The target is a DNA-binding transcriptional regulator of the HxlR family from Nonomuraea maritima.

Target sequence (residues named without a prefix): MTRSRAQDPNVCGVTAAIAVIDGKWKTMLLWLLEAGPRRPGELRRLLPGLTEKVLTQTLREMEADGLVHREVHDVRPLKTEYSLTSFGRELSEAMAPLSDWGHRRLEKLAASQRIS

Starting antibody Fv (heavy chain H:, light chain L:, each numbered sequentially): VH: QVQLQQSDAELVKPGASVKISCKASGYTFTDHWMHWAKQKPEQGLEWIGYINPDSGRTKYNEKFKGKATLTADKSSSTAYMQLNSLTSEDSAVYFCKRDNHNHWGQGTTLTVSS VL: DIQMTQSPASLSVSVGETVTITCRASENIGIHLAWYQQKQGKSPQLLVYAALTLVDGVPSRFSGSGSGTQYSLKINSLQSEDFGSYYCQHVRSVPYTFGGGTRLEIK

Co-folded model of the target and the binder:
């Protein structure tokens, strides 16, 4: 049995992943949606400075990237909620080690400031 | 209406295997992970694992590796859990639950008896 | 694995009383916590998710609080339909462990 000898770097995969979370709000929206479905009004209240226009555009982009989906519930009044897709949830799970590394970096910065 | 319909109660002998089904309707089956949980009578809940029906990817609680196998059939919108090498400790109610929001199956009672 | 320590294991209380159930996580789980109610012979039902967010249709006498590792579910002016079992669950990372449960009984 012969193993592949292809010289295919994984840089494209990491670059592709970063591209779908690039921007001011996408990682924060992913984080909020990890804990469950949210209405657009809830997302705006939880993220001060996020306007309705920017939220709508950002969610549209995330939907186009297959990370979130919108559900319209048949209740009165009509309820629109966003949640992570199964694919978006996989991205969230894949980001956990990166989040751990980021927190560790913040600890190092805090320790450096205390010493100096 | 989101609905998760589980298969009927099972009475089986020790050492056998059983396959519990969870048929989803009212949503796009591949858009949400499916979780499974075990509950013995008058006891707490145990998380077994999940399956992503889109990719077939699974993750298990270590306690259930080798005991449970999760699969999904996209064409029938049905998730399955197979339990192997059954003992009396496997007698419980088993639930499927959709990722996101409040959607549980009705439960499937498994009784392992000689 | 993240362990969830839920207390008390049981309570005997009267209608109209205020009840607080607690869960402690062995690690920081942020807002990734859910609360469920389970009536005898029924499937669990989600009451609260994201630690604080009440599911639509759940009475306002229920509230979730906490962050980090300490969480509470509070029931004000308990009603007869509130008796049953309550569970917390973290949804931070695999395995998504449940708390041991709290059985809420009529005195």
């Amino acid at each position: 049995m012969t193993r592949s000898r292809a010289q295919d770097p994984n840089v494209c995969g990491v670059t592709a992943a970063i591209a779908v979370i690039d921007g001011k709000w996408k990682t924060m929206l992913l984080w909020l949606l990890e804990a469950g479905p949210r209405r657009p009004g809830e997302l705006r209240r939880l993220l001060p400075g996020l306007t309705e226009k920017v939220l709508t555009q950002t969610l549209r982009e995330m939907e186009a990237d297959g990370l979130v989906h919108r559900e319209v519930h048949d209740v009165r009044p009509l309820k629109t909620e966003y949640s992570l897709t199964s694919f978006g949830r996989e991205l969230s799970e894949a980001m956990a080690p990166l989040s751990d590394w980021g927190h560790r970096r913040l600890e190092k910065l805090a320790a450096s400031q205390r010493i100096s | 209406q989101v609905q998760l319909q589980q298969s009927d109660a099972e009475l089986v002998k020790p050492g056998a295997s059983v396959k519990i089904s969870c048929k989803a309707s009212g949503y796009t089956f591949t858009d949400h992970w499916m979780h499974w949980a075990k509950q013995k009578p008058e006891q707490g809940l145990e998380w077994i694992g999940y399956i992503n029906p889109d990719s077939g990817r699974t993750k298990y609680n270590e306690k259930f590796k080798g005991k449970a196998t999760l699969t999904a059939d996209k064409s029938s919108s049905t998730a399955y859990m197979q339990l192997n090498s059954l003992t009396s400790e496997d007698s419980a109610v088993y639930f499927c639950k959709r990722d996101n929001h409040n959607h549980w199956g009705q439960g499937t009672t498994l009784t392992v008896s000689s | 694995d993240i362990q969830m320590t839920q207390s008390p294991a049981s309570l005997s209380v009267s209608v109209g009383e205020t009840v607080t159930i607690t869960c402690r996580a062995s690690e920081n789980i942020g807002i990734h916590l859910a609360w469920y109610q389970q009536k005898q012979g029924k499937s669990p039902q989600l009451l609260v998710y994201a630690a604080l967010t009440l599911v639509d249709g759940v009475p306002s006498r229920f509230s979730g609080s906490g962050s980090g590792t300490q969480y509470s579910l509070k029931i004000n002016s308990l009603q007869s339909e509130d008796f049953g079992s309550y569970y917390c669950q973290h949804v931070r990372s695999v395995p998504y462990t449940f708390g041991g449960g709290t059985r809420l009984e009529i005195k």

Nothing here is measured in a lab: every structure is predicted, and each effect is judged by a computed score.

Step 1. H:Trp33 rests against Ser86, Arg89 and Glu90 and hydrogen-bonds to the Ser86 backbone. What does H:W33Y do?

Result: The swap is superior by the score and becomes the baseline. Tyrosine keeps those neighbours, reaches Glu93, and hydrogen-bonds to it and to the Glu90 backbone. A ring with a polar tip seems to suit this charged helix.

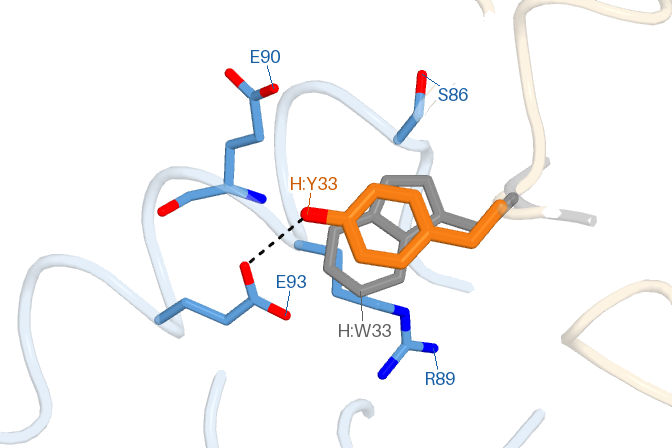
H:W33Y beside Ser86, Arg89, Glu90 and Glu93, with the old side chain gray, the new one orange and target residues blue. The close-ups each come from a single predicted structure, whose polar contacts are dashed; the text goes by what most predictions agree on, which may be fewer bonds.

Step 2. L:Gly30 has no stable contact with the target. How does L:G30Y fare?

Result: The score is about level, so the baseline stays. Tyrosine meets Trp31, but L:Ile31 loses Trp31 and Ala35, and H:Tyr33 loses its Glu90 backbone bond, perhaps cancelling the gain.

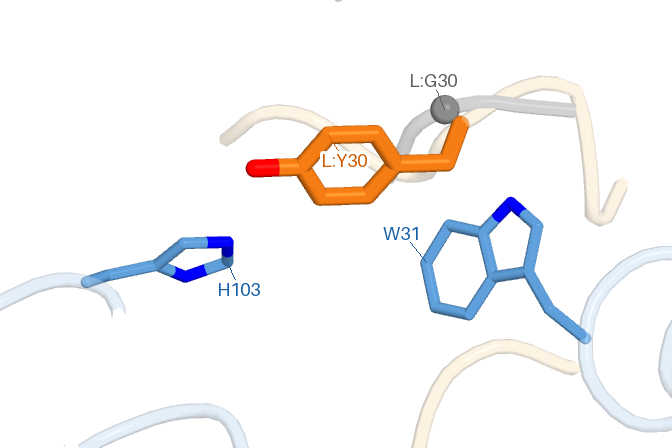
L:G30Y with target Trp31 and His103.

Step 3. H:Asn52 hydrogen-bonds to Ser86 and Glu90, H:Asp99 salt-bridges Arg89, H:His101 contacts Pro37 and Glu81, and L:Ile31 touches Trp31, Leu32 and Ala35. What follows from H:N52K, H:D99S, H:H101L and L:I31V?

Result: By the score, this design is far inferior. It cannot be placed reliably on the target, so contacts offer no explanation.

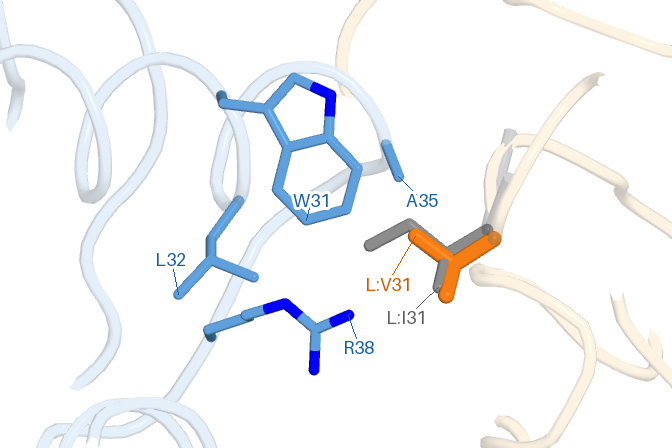
L:I31V overlaid on the baseline pose, near target Trp31, Leu32 and Ala35.

Step 4. H:Asp31 bonds backbone to backbone with Ser86, H:Asn52 bonds to Ser86 and Glu90, and H:Tyr50 and H:Arg57 engage Glu93. What about H:D31E, H:Y50W, H:N52A and H:R57K?

Result: The set scores as far inferior. The backbone bond survives, but tryptophan only leans on Glu93, alanine grazes Glu90 and lysine finds no lasting partner. Lost polar bonds are the likely cost.

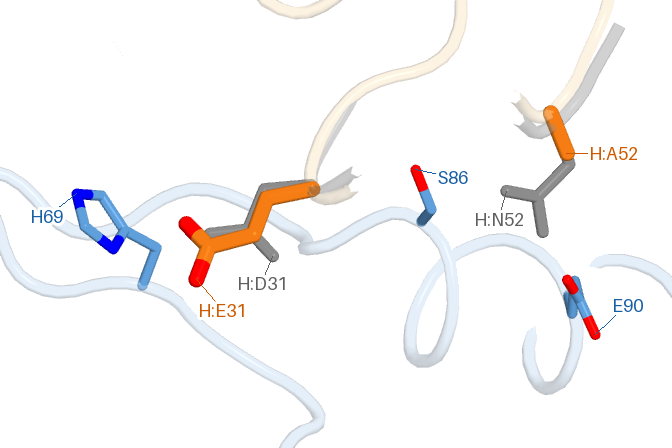
H:D31E and H:N52A with target His69, Ser86 and Glu90.

Step 5. H:His32 grazes Ser83 and Ser86, H:Asn52 bonds to Ser86 and Glu90, H:His101 contacts Pro37 and Glu81, and L:His32 touches Trp31, Glu34 and Ala35. How do H:H32T, H:N52H, H:H101T and L:H32N compare?

Result: They are far inferior to the baseline by the score. The modelled placement is too uncertain to show why.

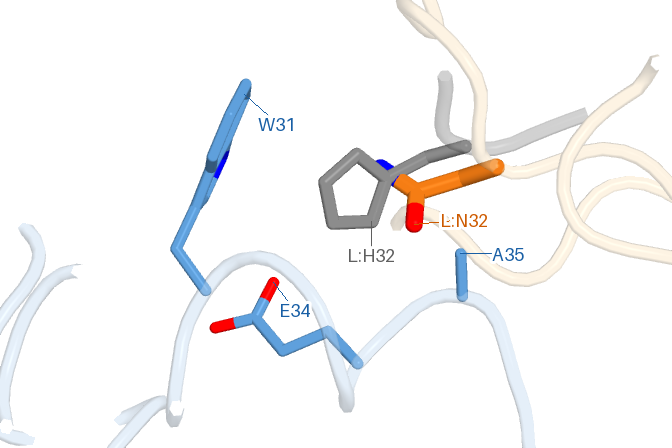
L:H32N with target Trp31, Glu34 and Ala35.

Step 6. H:Asp31 holds the Ser86 backbone, H:His32 grazes Ser83 and Ser86, L:His32 hydrogen-bonds to Glu34, and L:Thr53 skims Arg38 and Glu42. What comes of H:D31N, H:H32F, L:H32F and L:T53V?

Result: Superior by the score, all four swaps enter the baseline. H:Phe32 settles against His69, while L:Phe32 still covers Trp31, Glu34 and Ala35 without the hydrogen bond. The other two keep their contacts. The His69 packing may help, though no swap is isolated.

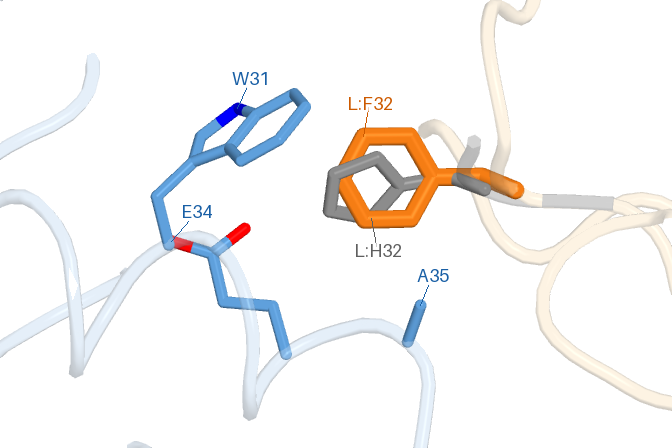
L:H32F with target Trp31, Glu34 and Ala35.

Step 7. H:Asn100 brushes Glu34 and Arg89, while H:Asn102, L:Gly30 and L:Val91 lack stable target contacts. What happens with H:N100H, H:N102K, L:G30Y and L:V91I?

Result: The combination is superior by the score and is carried forward. L:Tyr30 meets Trp31 and L:Ile91 meets Ala35, while H:His100 touches only lightly and H:Lys102 has no steady partner. Broader nonpolar coverage may explain the gain, although L:G30Y alone is neutral in step 2.

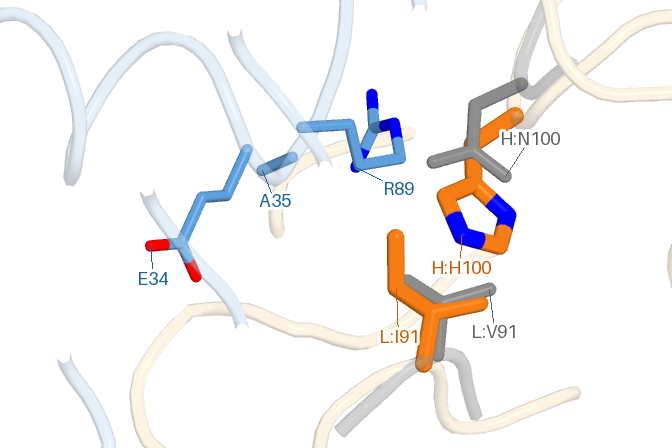
H:N100H and L:V91I with target Glu34, Ala35 and Arg89.

Step 8. H:Asn31 holds the Ser86 backbone, H:Phe32 touches His69, H:Tyr33 bonds to Glu93, and H:Arg57 now salt-bridges Glu90. Where do H:N31H, H:F32M, H:Y33F and H:R57Y lead?

Result: The score rates them far inferior. The first two keep their contacts, but H:Phe33 loses Glu93 and H:Tyr57 touches Glu90 without pairing charges. Losing bonds to both glutamates probably matters.

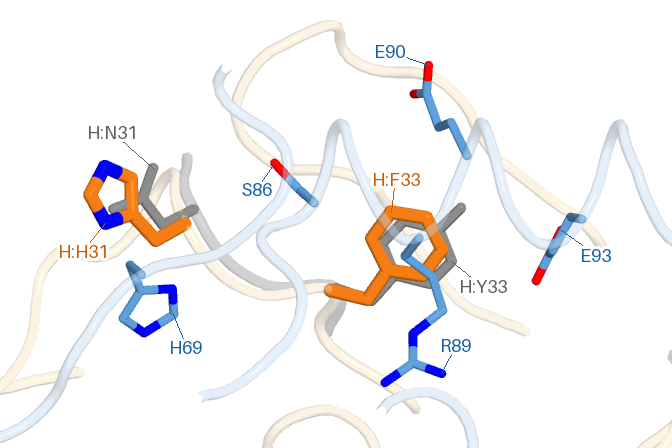
H:Y33F and H:N31H with target His69, Ser86, Glu90 and Glu93.

Step 9. H:Asp99 forms a salt bridge with Arg89. What is the effect of H:D99T?

Result: This swap is inferior by the score. Neutral threonine hardly reaches Arg89, and new contacts from H:Arg57 and H:His100 apparently cannot replace the charge pair.

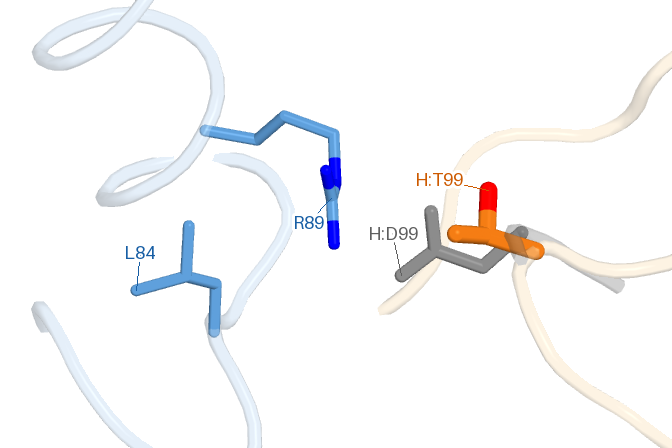
H:D99T with target Leu84 and Arg89.

Step 10. H:Tyr33 and H:Asn52 bond to the Ser86–Glu93 helix, L:Phe32 covers Trp31, Glu34 and Ala35, and L:Asp56 salt-bridges Arg39 and Lys79. How do H:Y33T, H:N52H, L:F32V and L:D56E fare?

Result: They prove far inferior by the score. Histidine bonds to Ser86 and Glu93, but threonine reaches only Ser86 and Arg89, valine only Ala35, and glutamate only Lys79. Shrinking two aromatic residues plausibly costs too much packing.

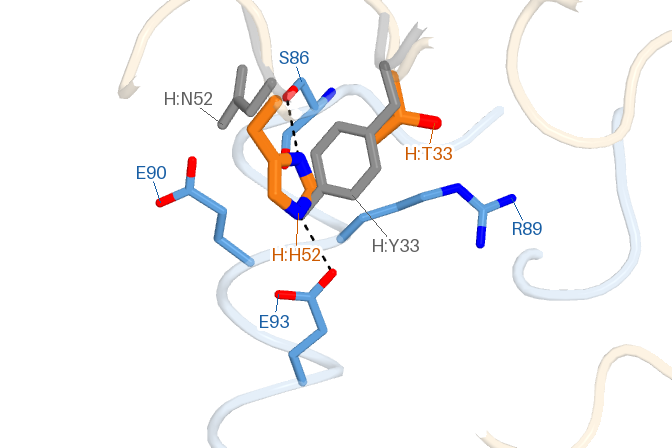
H:N52H and H:Y33T with target Ser86, Arg89, Glu90 and Glu93.

Step 11. H:Phe32 touches His69, H:Asn52 bonds to Ser86 and Glu90, H:Arg57 pairs with Glu90, and L:Tyr30 meets Trp31. What do H:F32L, H:N52K, H:R57W and L:Y30I bring?

Result: The variant is far inferior by the score. No dependable arrangement of the complex emerges, leaving the cause open.

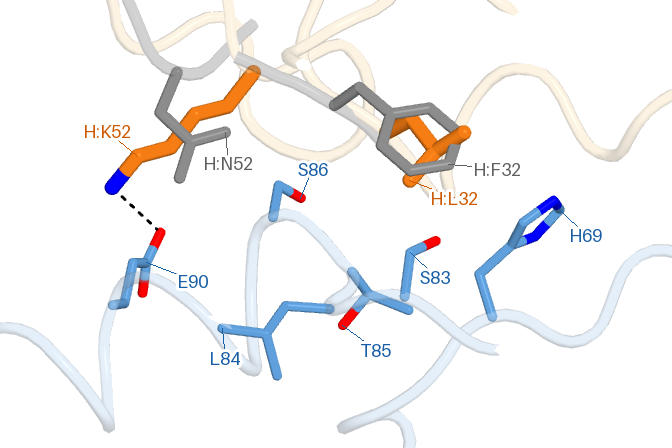
H:F32L and H:N52K with target His69, Ser86 and Glu90.

Step 12. H:Phe32 lies against His69. What does H:F32P do?

Result: By the score, proline is far inferior. It loses His69 and only skims Leu84 and Ser86, while H:Asn31 trades its backbone-to-backbone bond with Ser86 for other contacts. Proline probably distorts the loop as well as removing the aromatic ring.

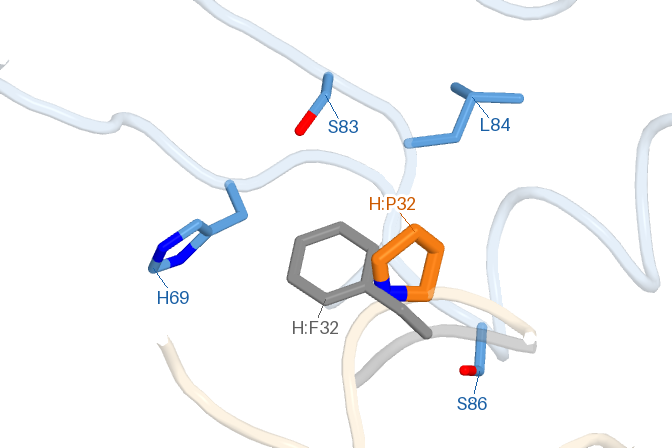
H:F32P with target His69, Leu84 and Ser86.

Step 13. H:Tyr33 bonds to Glu93, H:Asn52 to Ser86 and Glu90, H:Asp99 to Arg89, and L:Asp56 to Arg39 and Lys79. What about H:Y33R, H:N52Y, H:D99E and L:D56Q?

Result: Together they score as far inferior. H:Arg33 and H:Tyr52 engage Glu93, and H:Glu99 keeps the Arg89 bridge. However, H:Arg33 puts positive charge beside Arg89 and L:Gln56 loses both salt bridges, and either change could hurt.

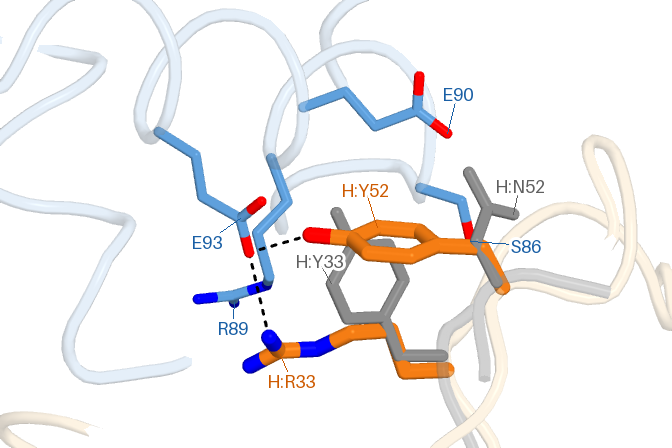
H:Y33R and H:N52Y with target Ser86, Arg89, Glu90 and Glu93.

Step 14. L:Asp56 pairs with Arg39 and Lys79, close to the like-charged Glu81. How does L:D56E fare alone?

Result: The score is essentially unchanged, and aspartate stays. Glutamate keeps only Lys79, but relief from Glu81 may offset losing Arg39.

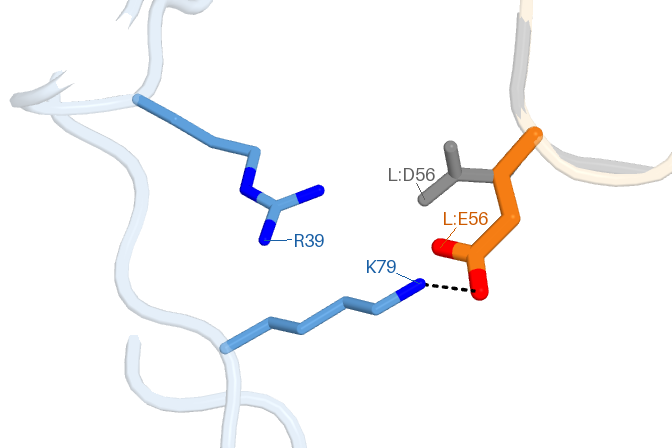
L:D56E with target Arg39 and Lys79.

Step 15. H:Asn52 bonds to Ser86 and Glu90, H:His100 brushes Glu34–Gly36 and Arg89, L:Phe32 covers Trp31, Glu34 and Ala35, and L:Val53 skims Arg38 and Glu42. What follows from H:N52S, H:H100N, L:F32H and L:V53T?

Result: This set is inferior by the score. L:His32 bonds to Glu34 and L:Thr53 to Glu42, but H:Ser52 bonds only to Glu90, and light-chain packing around Trp31 and Ala35 thins. Those losses seem to outweigh the new bonds.

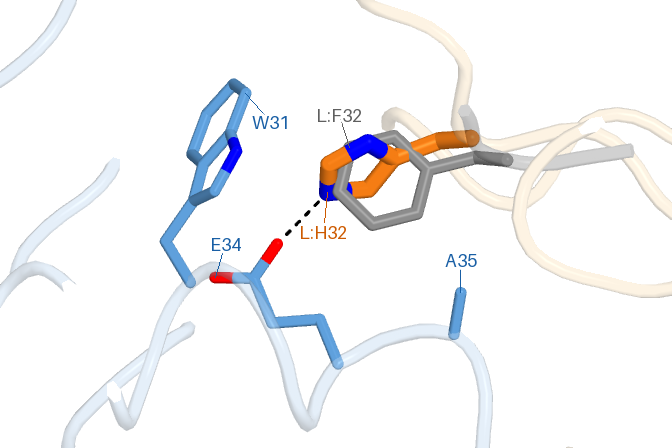
L:F32H with target Trp31, Glu34 and Ala35.

Step 16. H:Asn52 hydrogen-bonds to Ser86 and Glu90. What happens with H:N52E?

Result: The single swap is far inferior by the score. Glutamate still bonds to Ser86 but sits near Glu90, which also loses its bond from H:Ser55. Charge repulsion is the likely cause.

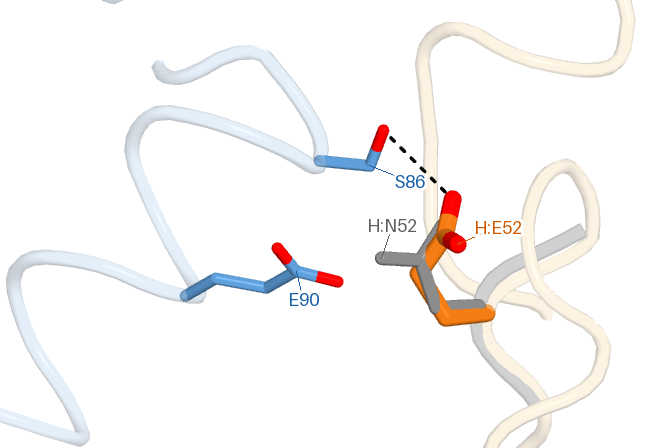
H:N52E with target Ser86 and Glu90.

Step 17. H:Tyr33 bonds to Glu93, H:Asp99 pairs with Arg89, L:Phe32 covers Trp31, Glu34 and Ala35, and L:Ile91 touches Ala35. How do H:Y33F, H:D99E, L:F32V and L:I91P compare?

Result: The score marks them far inferior. The Arg89 bridge persists, but H:Phe33 loses Glu93, valine retains only Ala35 and proline has no stable contact. The missing hydroxyl and reduced packing may both contribute.

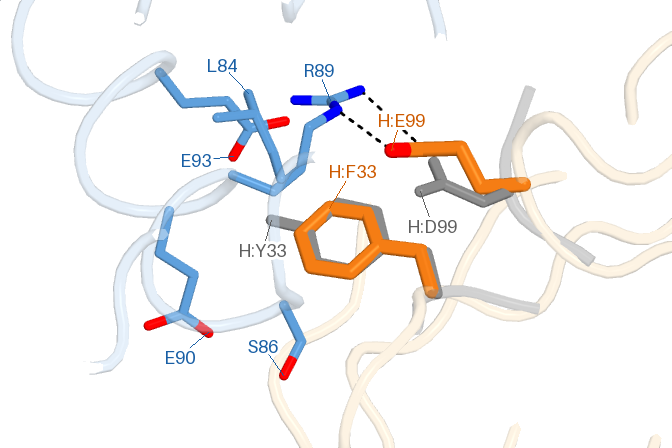
H:Y33F and H:D99E with target Ser86, Arg89, Glu90 and Glu93.

Step 18. H:Asn31 bonds backbone to backbone with Ser86. What does H:N31V do?

Result: It roughly ties the baseline by the score and is not kept. Valine adds packing against His69 and Thr85 and preserves the bond, suggesting that the backbone matters most here.

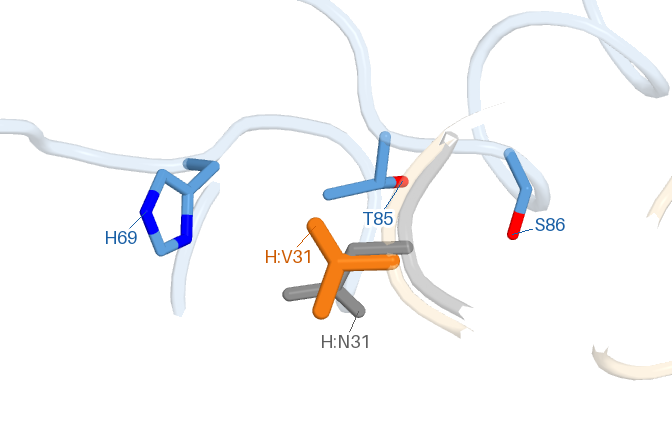
H:N31V with target His69, Thr85 and Ser86.

The best design is the baseline from step 7, far superior to the start by the score and with a confidently predicted interface. It carries H:D31N, H:H32F, H:W33Y, H:N100H, H:N102K, L:G30Y, L:H32F, L:T53V and L:V91I.

Final sequence: VH: QVQLQQSDAELVKPGASVKISCKASGYTFTNFYMHWAKQKPEQGLEWIGYINPDSGRTKYNEKFKGKATLTADKSSSTAYMQLNSLTSEDSAVYFCKRDHHKHWGQGTTLTVSS VL: DIQMTQSPASLSVSVGETVTITCRASENIYIFLAWYQQKQGKSPQLLVYAALVLVDGVPSRFSGSGSGTQYSLKINSLQSEDFGSYYCQHIRSVPYTFGGGTRLEIK

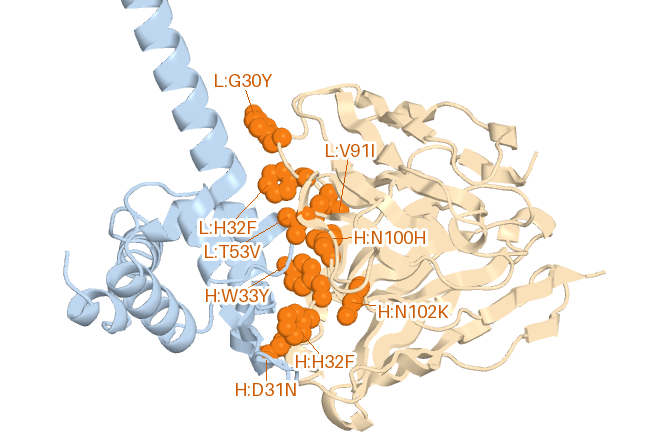
The final complex, with the target pale blue, the binder pale orange and side chains that differ from the start as orange spheres.

The predictions favor a binder that meets the Ser86–Glu93 helix with matched polar groups. Single swaps support tyrosine at H:33 reaching Glu93, a neutral amide at H:52 linking Ser86 and Glu90, and an acid at H:99 facing Arg89. H:Tyr50, H:Ser55 and H:Arg57 complete that network. H:Phe32 rests on His69, while H:31 appears to tolerate different side chains if its backbone bond survives.

On evidence mostly from combined swaps, the predictions also favor aromatic and branched nonpolar residues at L:30, L:31, L:32 and L:91 around Trp31 and Ala35, and an acid at L:56 near Lys79. They disfavor proline at H:32, negative charge at H:52 and loss of the Arg89 salt bridge. Less certainly, they disfavor removing the H:Tyr33 hydroxyl or shrinking L:Phe32.